# Mutations in a minibinder against enterobactin synthase component D

The target is enterobactin synthase component D from Cellvibrio.

Target sequence: MSLCYCRFSVAAYADDLFQRHGIYCPPAIQASVEKRRAEFFAGRYCAKKSLRLLNNSVADVHIGKHRNPLWPAHIIGSISHSSRYAVAITALQSNIRGIGIDIQDEIDSDCYAKINRHTLFDREYDVIFKHSHALPVNQLFTLAFSVKESFFKAAFTEVGRYFDFSSIAITHINPQKKLISMRVNETLSERLTIGCELRAAYQILPDKQFMTLVILE

Starting binder sequence: MFDESESTLKMLSDDGRTQVYTQELETLDDDGEEIEVRLTITLVKSDSGSGSYEVTLDLERIR

Predicted complex (target, then binder):
Amino acid sequence: MSLCYCRFSVAAYADDLFQRHGIYCPPAIQASVEKRRAEFFAGRYCAKKSLRLLNNSVADVHIGKHRNPLWPAHIIGSISHSSRYAVAITALQSNIRGIGIDIQDEIDSDCYAKINRHTLFDREYDVIFKHSHALPVNQLFTLAFSVKESFFKAAFTEVGRYFDFSSIAITHINPQKKLISMRVNETLSERLTIGCELRAAYQILPDKQFMTLVILE
Amino acid sequence: MFDESESTLKMLSDDGRTQVYTQELETLDDDGEEIEVRLTITLVKSDSGSGSYEVTLDLERIR
Repeated sequence: MSLCYCRFSVAAYADDLFQRHGIYCPPAIQASVEKRRAEFFAGRYCAKKSLRLLNNSVADVHIGKHRNPLWPAHIIGSISHSSRYAVAITALQSNIRGIGIDIQDEIDSDCYAKINRHTLFDREYDVIFKHSHALPVNQLFTLAFSVKESFFKAAFTEVGRYFDFSSIAITHINPQKKLISMRVNETLSERLTIGCELRAAYQILPDKQFMTLVILE
Repeated sequence: MFDESESTLKMLSDDGRTQVYTQELETLDDDGEEIEVRLTITLVKSDSGSGSYEVTLDLERIR
């Protein structure tokens, strides 16, 4: 298993970074706004470094039909970015079915108001926000959002289709061990059936970054 | 443009049940000063055949 974590700045980005670092820029990214190009570069830069540590002579990580990264044969991985950091994690597929990593800036109150009802079930609000004495509400929501993103990324290859935040429910948060327990709400695959239980790790990193990690056995 | 303080996971141990990985991350403190932290990832095989590894993320400031 290998991980790369790097700081980046959109303001410092230049398109020649793709060529200088030998990173493929697909046409869909070439046509996107500068912020999207910079973030894609940062994610793929971390992915390239992570793959090198697996002793893999990999050319490029392409984009799949669902905007998912396409890893080399026998490799699984996940890419994420916040406004200032990118992370990529890779592993050999032999012992791990899926891996999902997510990094987030803190979700502010305005963004919370727009997305909370799409992110959470009614029953999850109490499960999550009963910990408001341990962590601010916006940070608890950021972790809840992030862990559902990490689950989606970990499960996507096995499931092979889009599914939303309603497919997984948060059932418990352990702030001391920094673990989040989840239960599958709909059968997604042969091994991800309704009622299946999963746990994710989280960490609150310096520079106000929030990280979650899901690894499917 | 990209911080040269990038770091990569290093495996510390693997006993067939528990794998431990560690790395140093370059980041900023609340005052914008460059600091180093150690991230440790621990994976434990589930005894019950659950759908996921038991994973932990541990963080230690090293300077």

Every structure and effect reported here is a computed prediction, not a measurement.

## Thr27Val/Thr56Phe

Think of Thr27Val/Thr56Phe as a predicted downgrade to binding, so the starting design remains the reference, the best design so far. Valine keeps binder strand position 27 against target Pro206 and reaches Tyr5, but lacks the hydroxyl that bonded to Tyr85. Phe56 lies more closely on target Leu179 than threonine did. The lost hydrogen bond may matter, although neither mutation is tested alone.

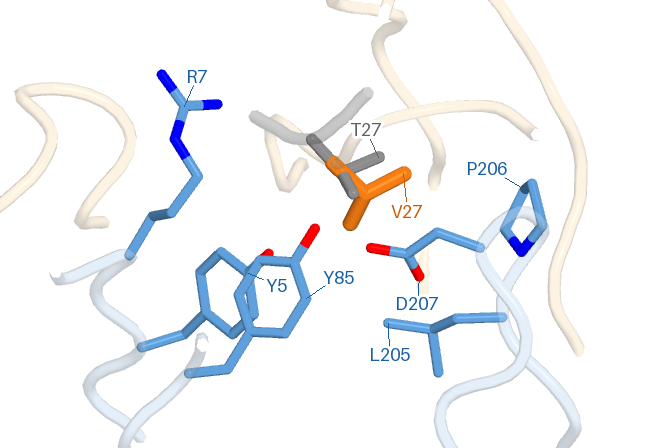
Thr27Val near target Tyr5, Tyr85 and Pro206, with the old side chain gray, the new one orange and target residues blue. Here and below, any dashes link polar atoms that lie close in one sampled model; the text counts only contacts that most of the models share.

## Val37Ala/Tyr53Met

The Val37Ala/Tyr53Met variant's affinity probably sinks below the reference. Alanine is too short to keep valine's contact with target Pro206. In a binder loop, Met53 preserves the backbone pairing with target Ile215 but gives up tyrosine's hydrogen bond to Asn95 and its contact with Ile96. Either loss could contribute.

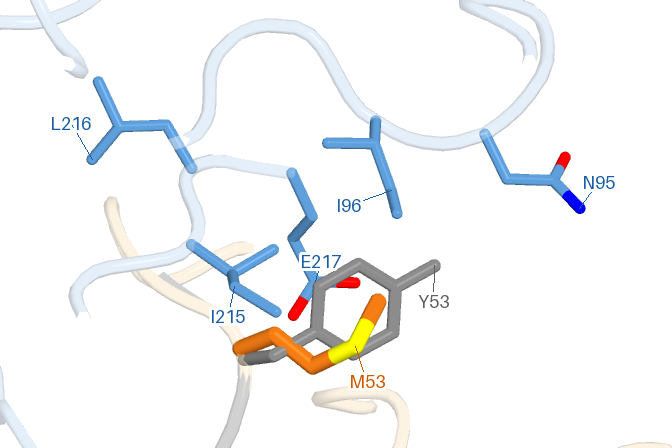
Tyr53Met beside target Asn95, Ile96, Ile215 and Glu217.

## Phe2Met/Thr27Ser

Consider Phe2Met/Thr27Ser, which is expected to worsen binding. Near the binder's N-terminus, Phe2 rests against target Phe8, Phe41 and Ala42; methionine trades Phe41 for Cys6 and Tyr45. Ser27 retains threonine's contacts with target Tyr85 and Pro206. That makes the missing aromatic ring the likelier cause, though it is not isolated.

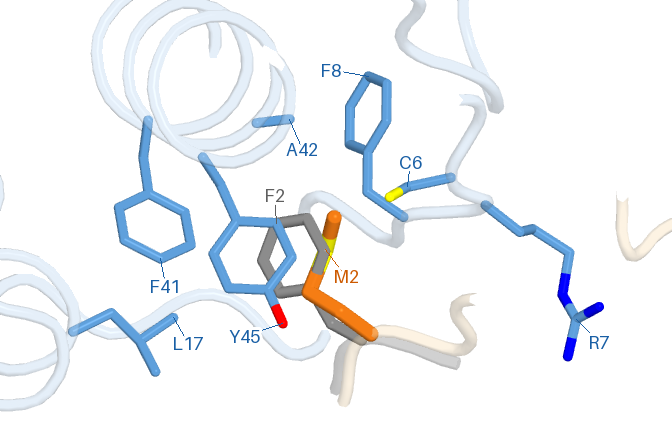
Phe2Met among target Cys6, Phe8, Phe41, Ala42 and Tyr45.

## Lys45Leu

Relative to the reference, Lys45Leu makes the design a much poorer binder in the prediction. This loop lysine only grazes target Glu217, and leucine finds no stable partner. Further along the loop, binder Ser46 loses its hydrogen bond to Glu217, and Ser52 leaves target Leu198 and Arg199. Lysine may help position the loop, or offer a favorable charge near Glu217.

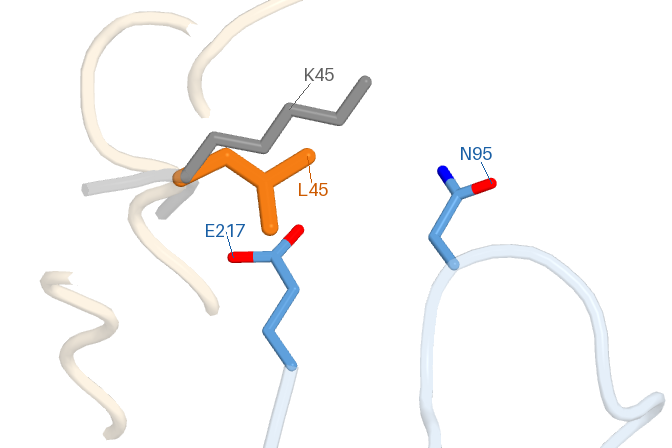
Lys45Leu near target Asn95 and Glu217.

## Glu6Gly/Ser52Leu

Glu6Gly/Ser52Leu amounts to a downgrade in modelled binding. Glycine removes the first binder strand's salt bridge to target Lys49 and hydrogen bond to Tyr45. Leu52 forms a backbone hydrogen bond to target Glu217 but abandons serine's contacts with Leu198 and Arg199, while binder Tyr53 loses its backbone pairing with Ile215. This rearranged loop may account for some of the decline.

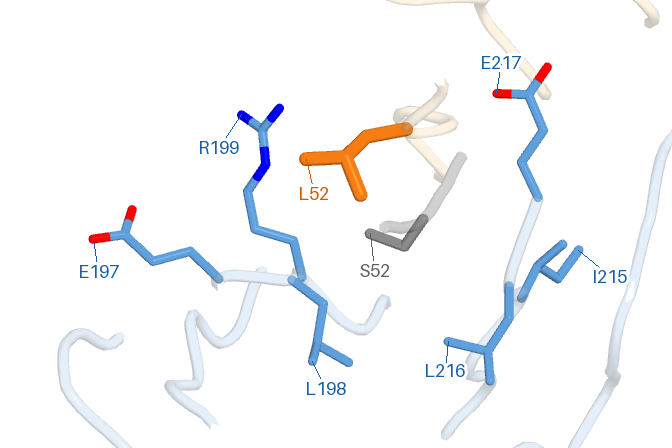
Ser52Leu near target Leu198, Arg199, Ile215 and Glu217.

## Glu26His/Thr27Val

The Glu26His/Thr27Val variant's predicted affinity falls below the reference. Binder Glu26 scarcely meets target Tyr5, whereas His26 bonds to it through the backbone. Val27 again exchanges the hydrogen bond to target Tyr85 for contact with Tyr5, and binder Val37 again leaves Pro206. Two declines sharing Thr27Val cast suspicion on it without proving it responsible.

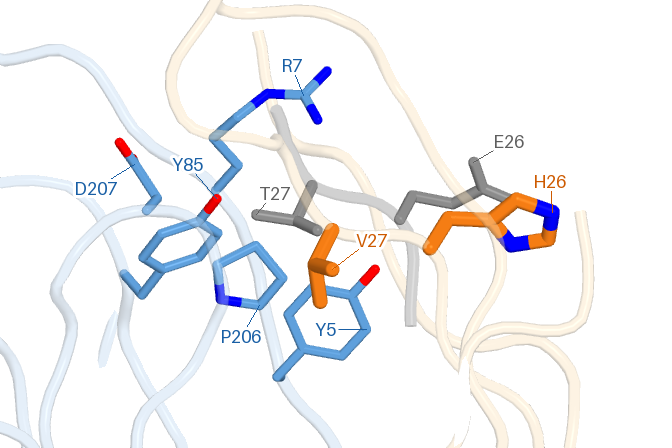
Glu26His/Thr27Val near target Tyr5, Tyr85 and Pro206.

## Glu26Gln/Val37Leu

Consider Glu26Gln/Val37Leu, which tends to leave modelled binding alone and is not adopted. Gln26 has no lasting target contact, but glutamate had little to lose. Leu37 covers target Pro206 as valine did, suggesting that this strand position accepts a larger aliphatic side chain.

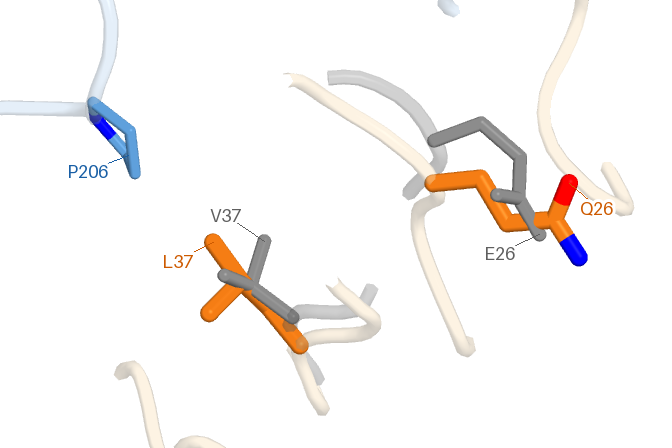
Glu26Gln/Val37Leu with target Pro206.

## Glu6Ala/Leu28Ile

Relative to the reference, Glu6Ala/Leu28Ile yields a roughly equivalent predicted binder, and the reference stays. Ala6 contacts target Cys4 in place of glutamate's polar bonds to Tyr45 and Lys49, so those bonds appear dispensable here. Ile28 packs less against target Asp207 than leucine does, but keeps the backbone hydrogen bond to it and the contact with Arg7.

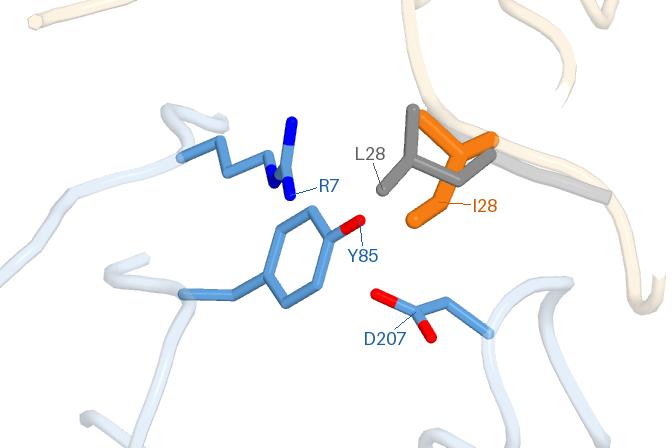
Leu28Ile beside target Arg7, Tyr85 and Asp207.

## Phe2Tyr/Asp58Asn

Think of Phe2Tyr/Asp58Asn as an expected downgrade to binding. Tyr2 holds on to target Phe8 but loses Phe41 and Ala42, while binder position 58 only brushes Gln203 with either residue. The added hydroxyl plausibly suits this nonpolar site poorly, though Asn58 cannot be excluded as a cause.

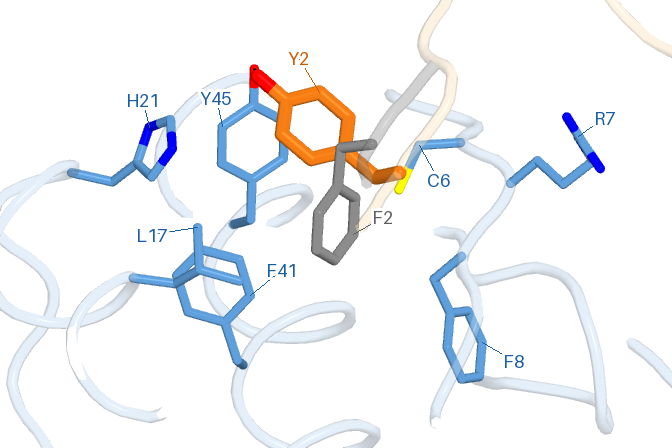
Phe2Tyr among target Phe8, Leu17, Phe41 and Tyr45.

## Leu43Thr/Leu57Asp

The Leu43Thr/Leu57Asp variant's affinity probably sinks far below the reference. In the reference, binder Leu43 touches target Ile215, and Leu57 lies across Ala201, Tyr202, Gln203, Met211 and Leu213. The variant cannot be placed reliably on the target, so its contacts are unknown. Polar and charged groups are likely costly on this largely hydrophobic strand surface.

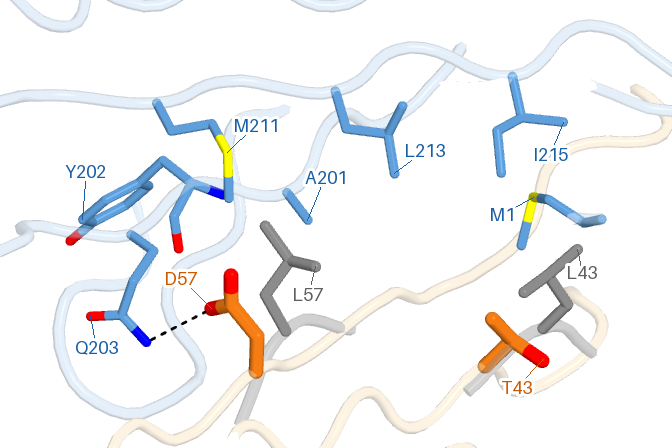
Leu43Thr/Leu57Asp with target Ala201, Gln203, Met211, Leu213 and Ile215.

## Ile35Tyr

Consider Ile35Tyr, which is predicted to worsen binding sharply. Isoleucine sits on a binder strand against target Pro206, and with tyrosine no dependable binding geometry emerges. The ring may be too bulky there or may disturb the binder's own sheet, but no contacts are available to decide.

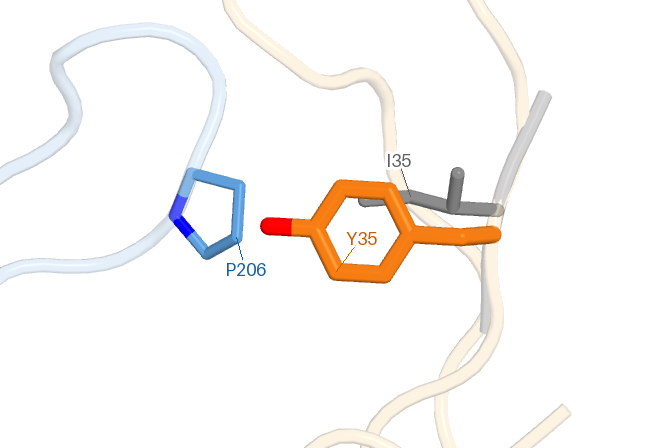
Ile35Tyr with target Pro206.

## Tyr21Asp/Lys45Pro

Relative to the reference, Tyr21Asp/Lys45Pro gives a far poorer predicted binder. Asp21 still touches target Met1, but offers a charge where tyrosine offered a broad ring, and binder Leu9 loses target Met1 and Ser2. Pro45 forfeits lysine's marginal contact with Glu217. Since Lys45Leu alone is similarly damaging, removing lysine could explain much of this.

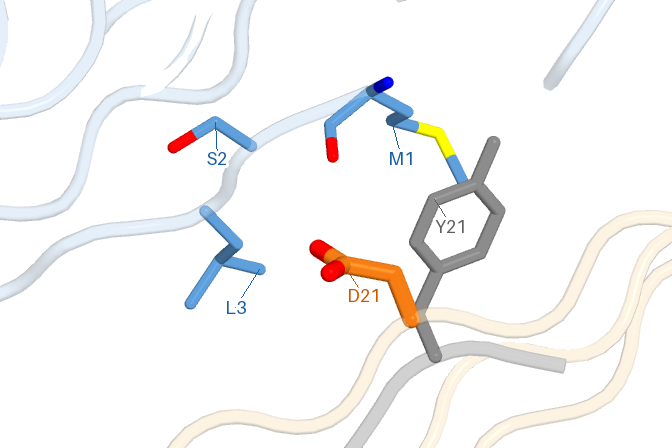
Tyr21Asp beside target Met1, Ser2 and Leu3.

## Leu57Glu

Leu57Glu is a severe downgrade to predicted binding. As with the aspartate variant, no trustworthy bound arrangement is found, and here position 57 changes alone. Burying a carboxylate against target Ala201, Met211 and Leu213 would strip away its water without supplying a countercharge, which could explain both results.

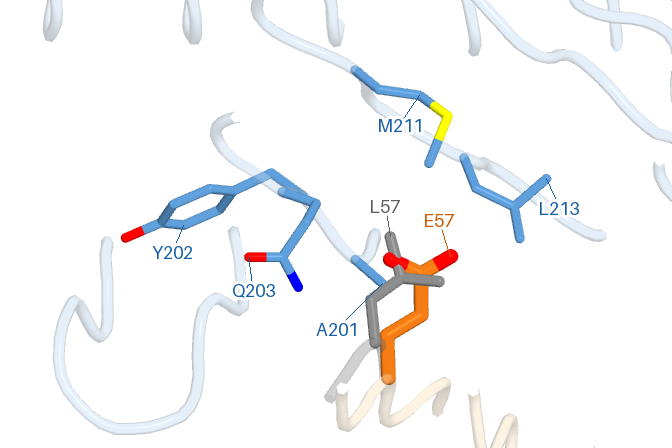
Leu57Glu with target Ala201, Tyr202, Gln203, Met211 and Leu213.

## Leu28Phe

The Leu28Phe variant's expected affinity drops well below the reference. Phenylalanine keeps leucine's contacts with target Arg7 and Asp207. Elsewhere, binder Ser52 leaves target Leu198 and Arg199, and binder Glu34 loses its salt bridge to Arg7, although that bridge also disappears in the neutral variants. The local contacts do not explain so large a decline.

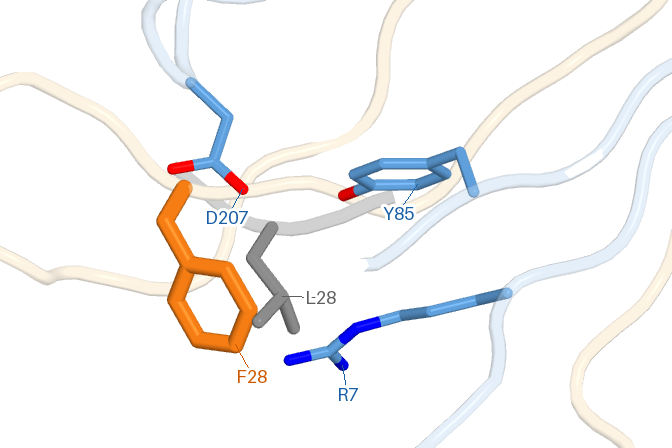
Leu28Phe beside target Arg7, Tyr85 and Asp207.

## Asp3Ser/Glu54Gln

Consider Asp3Ser/Glu54Gln, which improves modelled binding and becomes the reference. Ser3 relinquishes aspartate's salt bridge and backbone hydrogen bond to target Arg7. Gln54 lies against target Arg199 instead of pairing charges with it, and binder Met1 gains target Phe8 and Phe41. The added nonpolar contact may outweigh two lost salt bridges, but neither mutation can be credited separately.

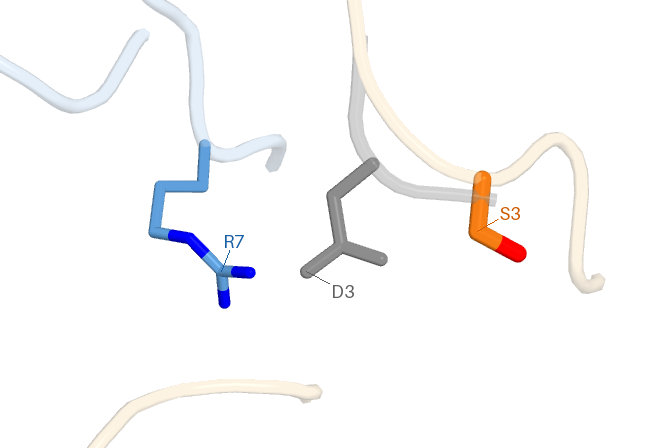
Asp3Ser beside target Arg7.

## Gln23Tyr

Relative to the new reference, Gln23Tyr makes the design a better predicted binder and is carried forward. Glutamine on this binder strand touches only target Leu3; tyrosine adds Ser2 and a hydrogen bond to the backbone of target Met1. Binder Ser7 also bonds to Leu3's backbone, although binder Met1 loses Phe8 and Phe41. A broad ring with a polar tip seems well matched to the target's N-terminus.

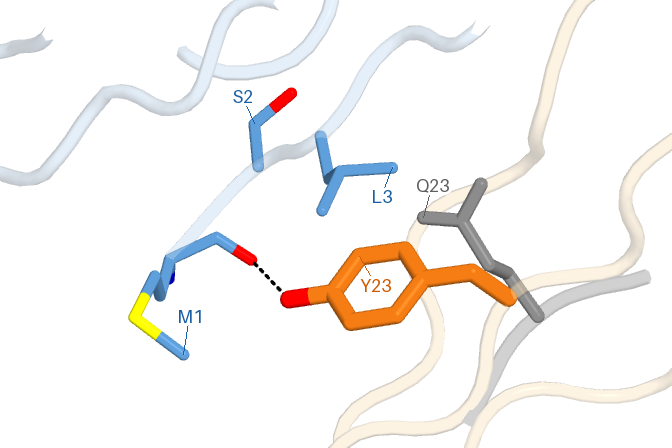
Gln23Tyr beside target Met1, Ser2 and Leu3.

## Met1Glu

Think of Met1Glu as neutral for predicted binding; it is not retained. In the current reference, the binder's first residue only skims target Ala12. Glutamate instead forms a salt bridge with target Arg20, which may be worth little at a mobile, probably solvent-exposed chain end.

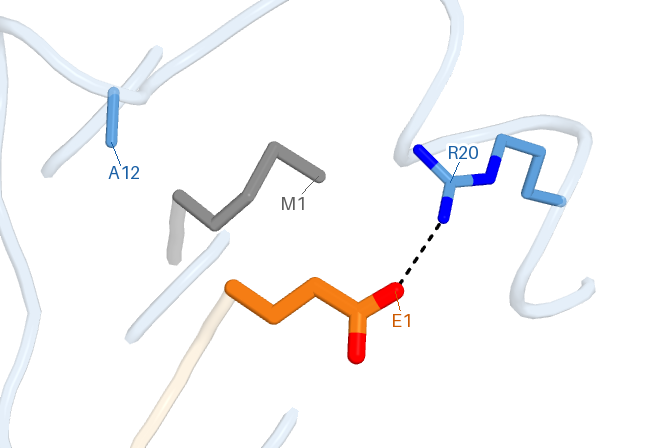
Met1Glu near target Ala12 and Arg20.

## Leu39Glu/Gly51Pro

The Leu39Glu/Gly51Pro variant's affinity probably rises above the reference, which it replaces. Glu39 exchanges leucine's contact with target Met211 for a hydrogen bond to Gln203. Pro51 keeps glycine's backbone bond to target Glu217, adds contacts with Arg191, Cys196 and Leu198, and may stiffen the binder loop. Binder Phe2 also gains target Ser9 and Tyr13. Each mutation's share is unresolved.

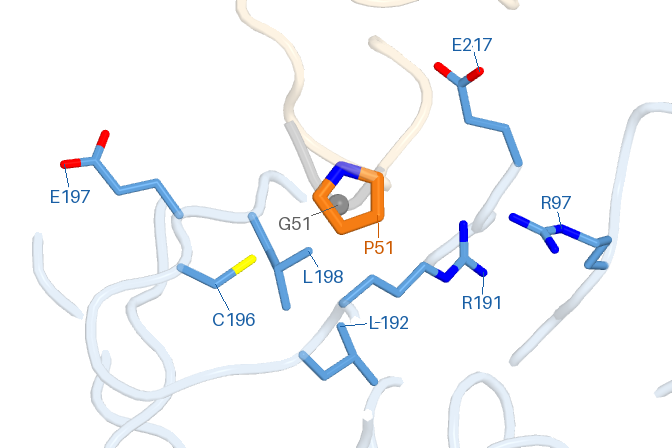
Gly51Pro among target Arg191, Cys196, Leu198 and Glu217.

## The final design

The best design combines Asp3Ser/Gln23Tyr/Leu39Glu/Gly51Pro/Glu54Gln. It is predicted to bind far better than the starting design, with a confidently modelled interface.

Final binder sequence: MFSESESTLKMLSDDGRTQVYTYELETLDDDGEEIEVRETITLVKSDSGSPSYQVTLDLERIR

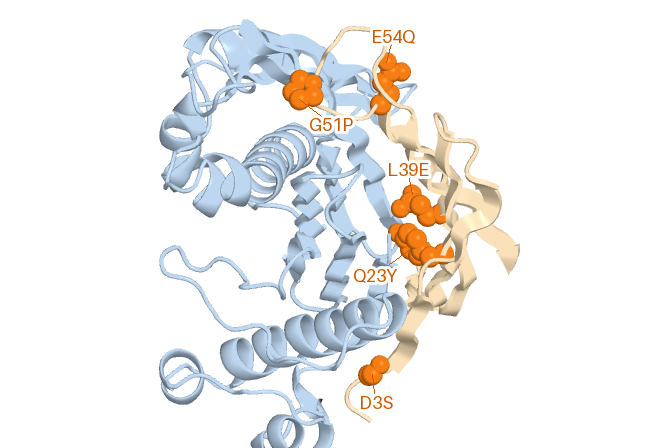
The final complex, with the target pale blue, the binder pale orange and side chains that differ from the start as orange spheres.

## What the target wants from a binder

The predictions favor hydrophobic side chains at three sites: binder Phe2 against target Phe8, Phe41 and Ala42; Leu57 over target residues 201 to 203; and aliphatic residues at binder positions 35 and 37 against Pro206. At position 28, leucine or isoleucine suits the stretch beside target Asp207.

Around these sites, they favor side chains that both pack and hydrogen-bond. Binder Tyr23, the only isolated improvement, covers target Leu3 and Tyr5 in the final design, while Thr27 bonds to Tyr85 and Tyr53 to Asn95. Lys45 is best kept despite its slight direct contact. Ser3 with Gln54, and Glu39 with Pro51, are supported only as pairs.

The changes to avoid are acidic residues at binder position 57, tyrosine at 35, phenylalanine at 28 and leucine at 45, with weaker evidence against replacing Phe2 or putting valine at 27. Individual salt bridges appear to count for less in these predictions than well-fitted nonpolar contacts.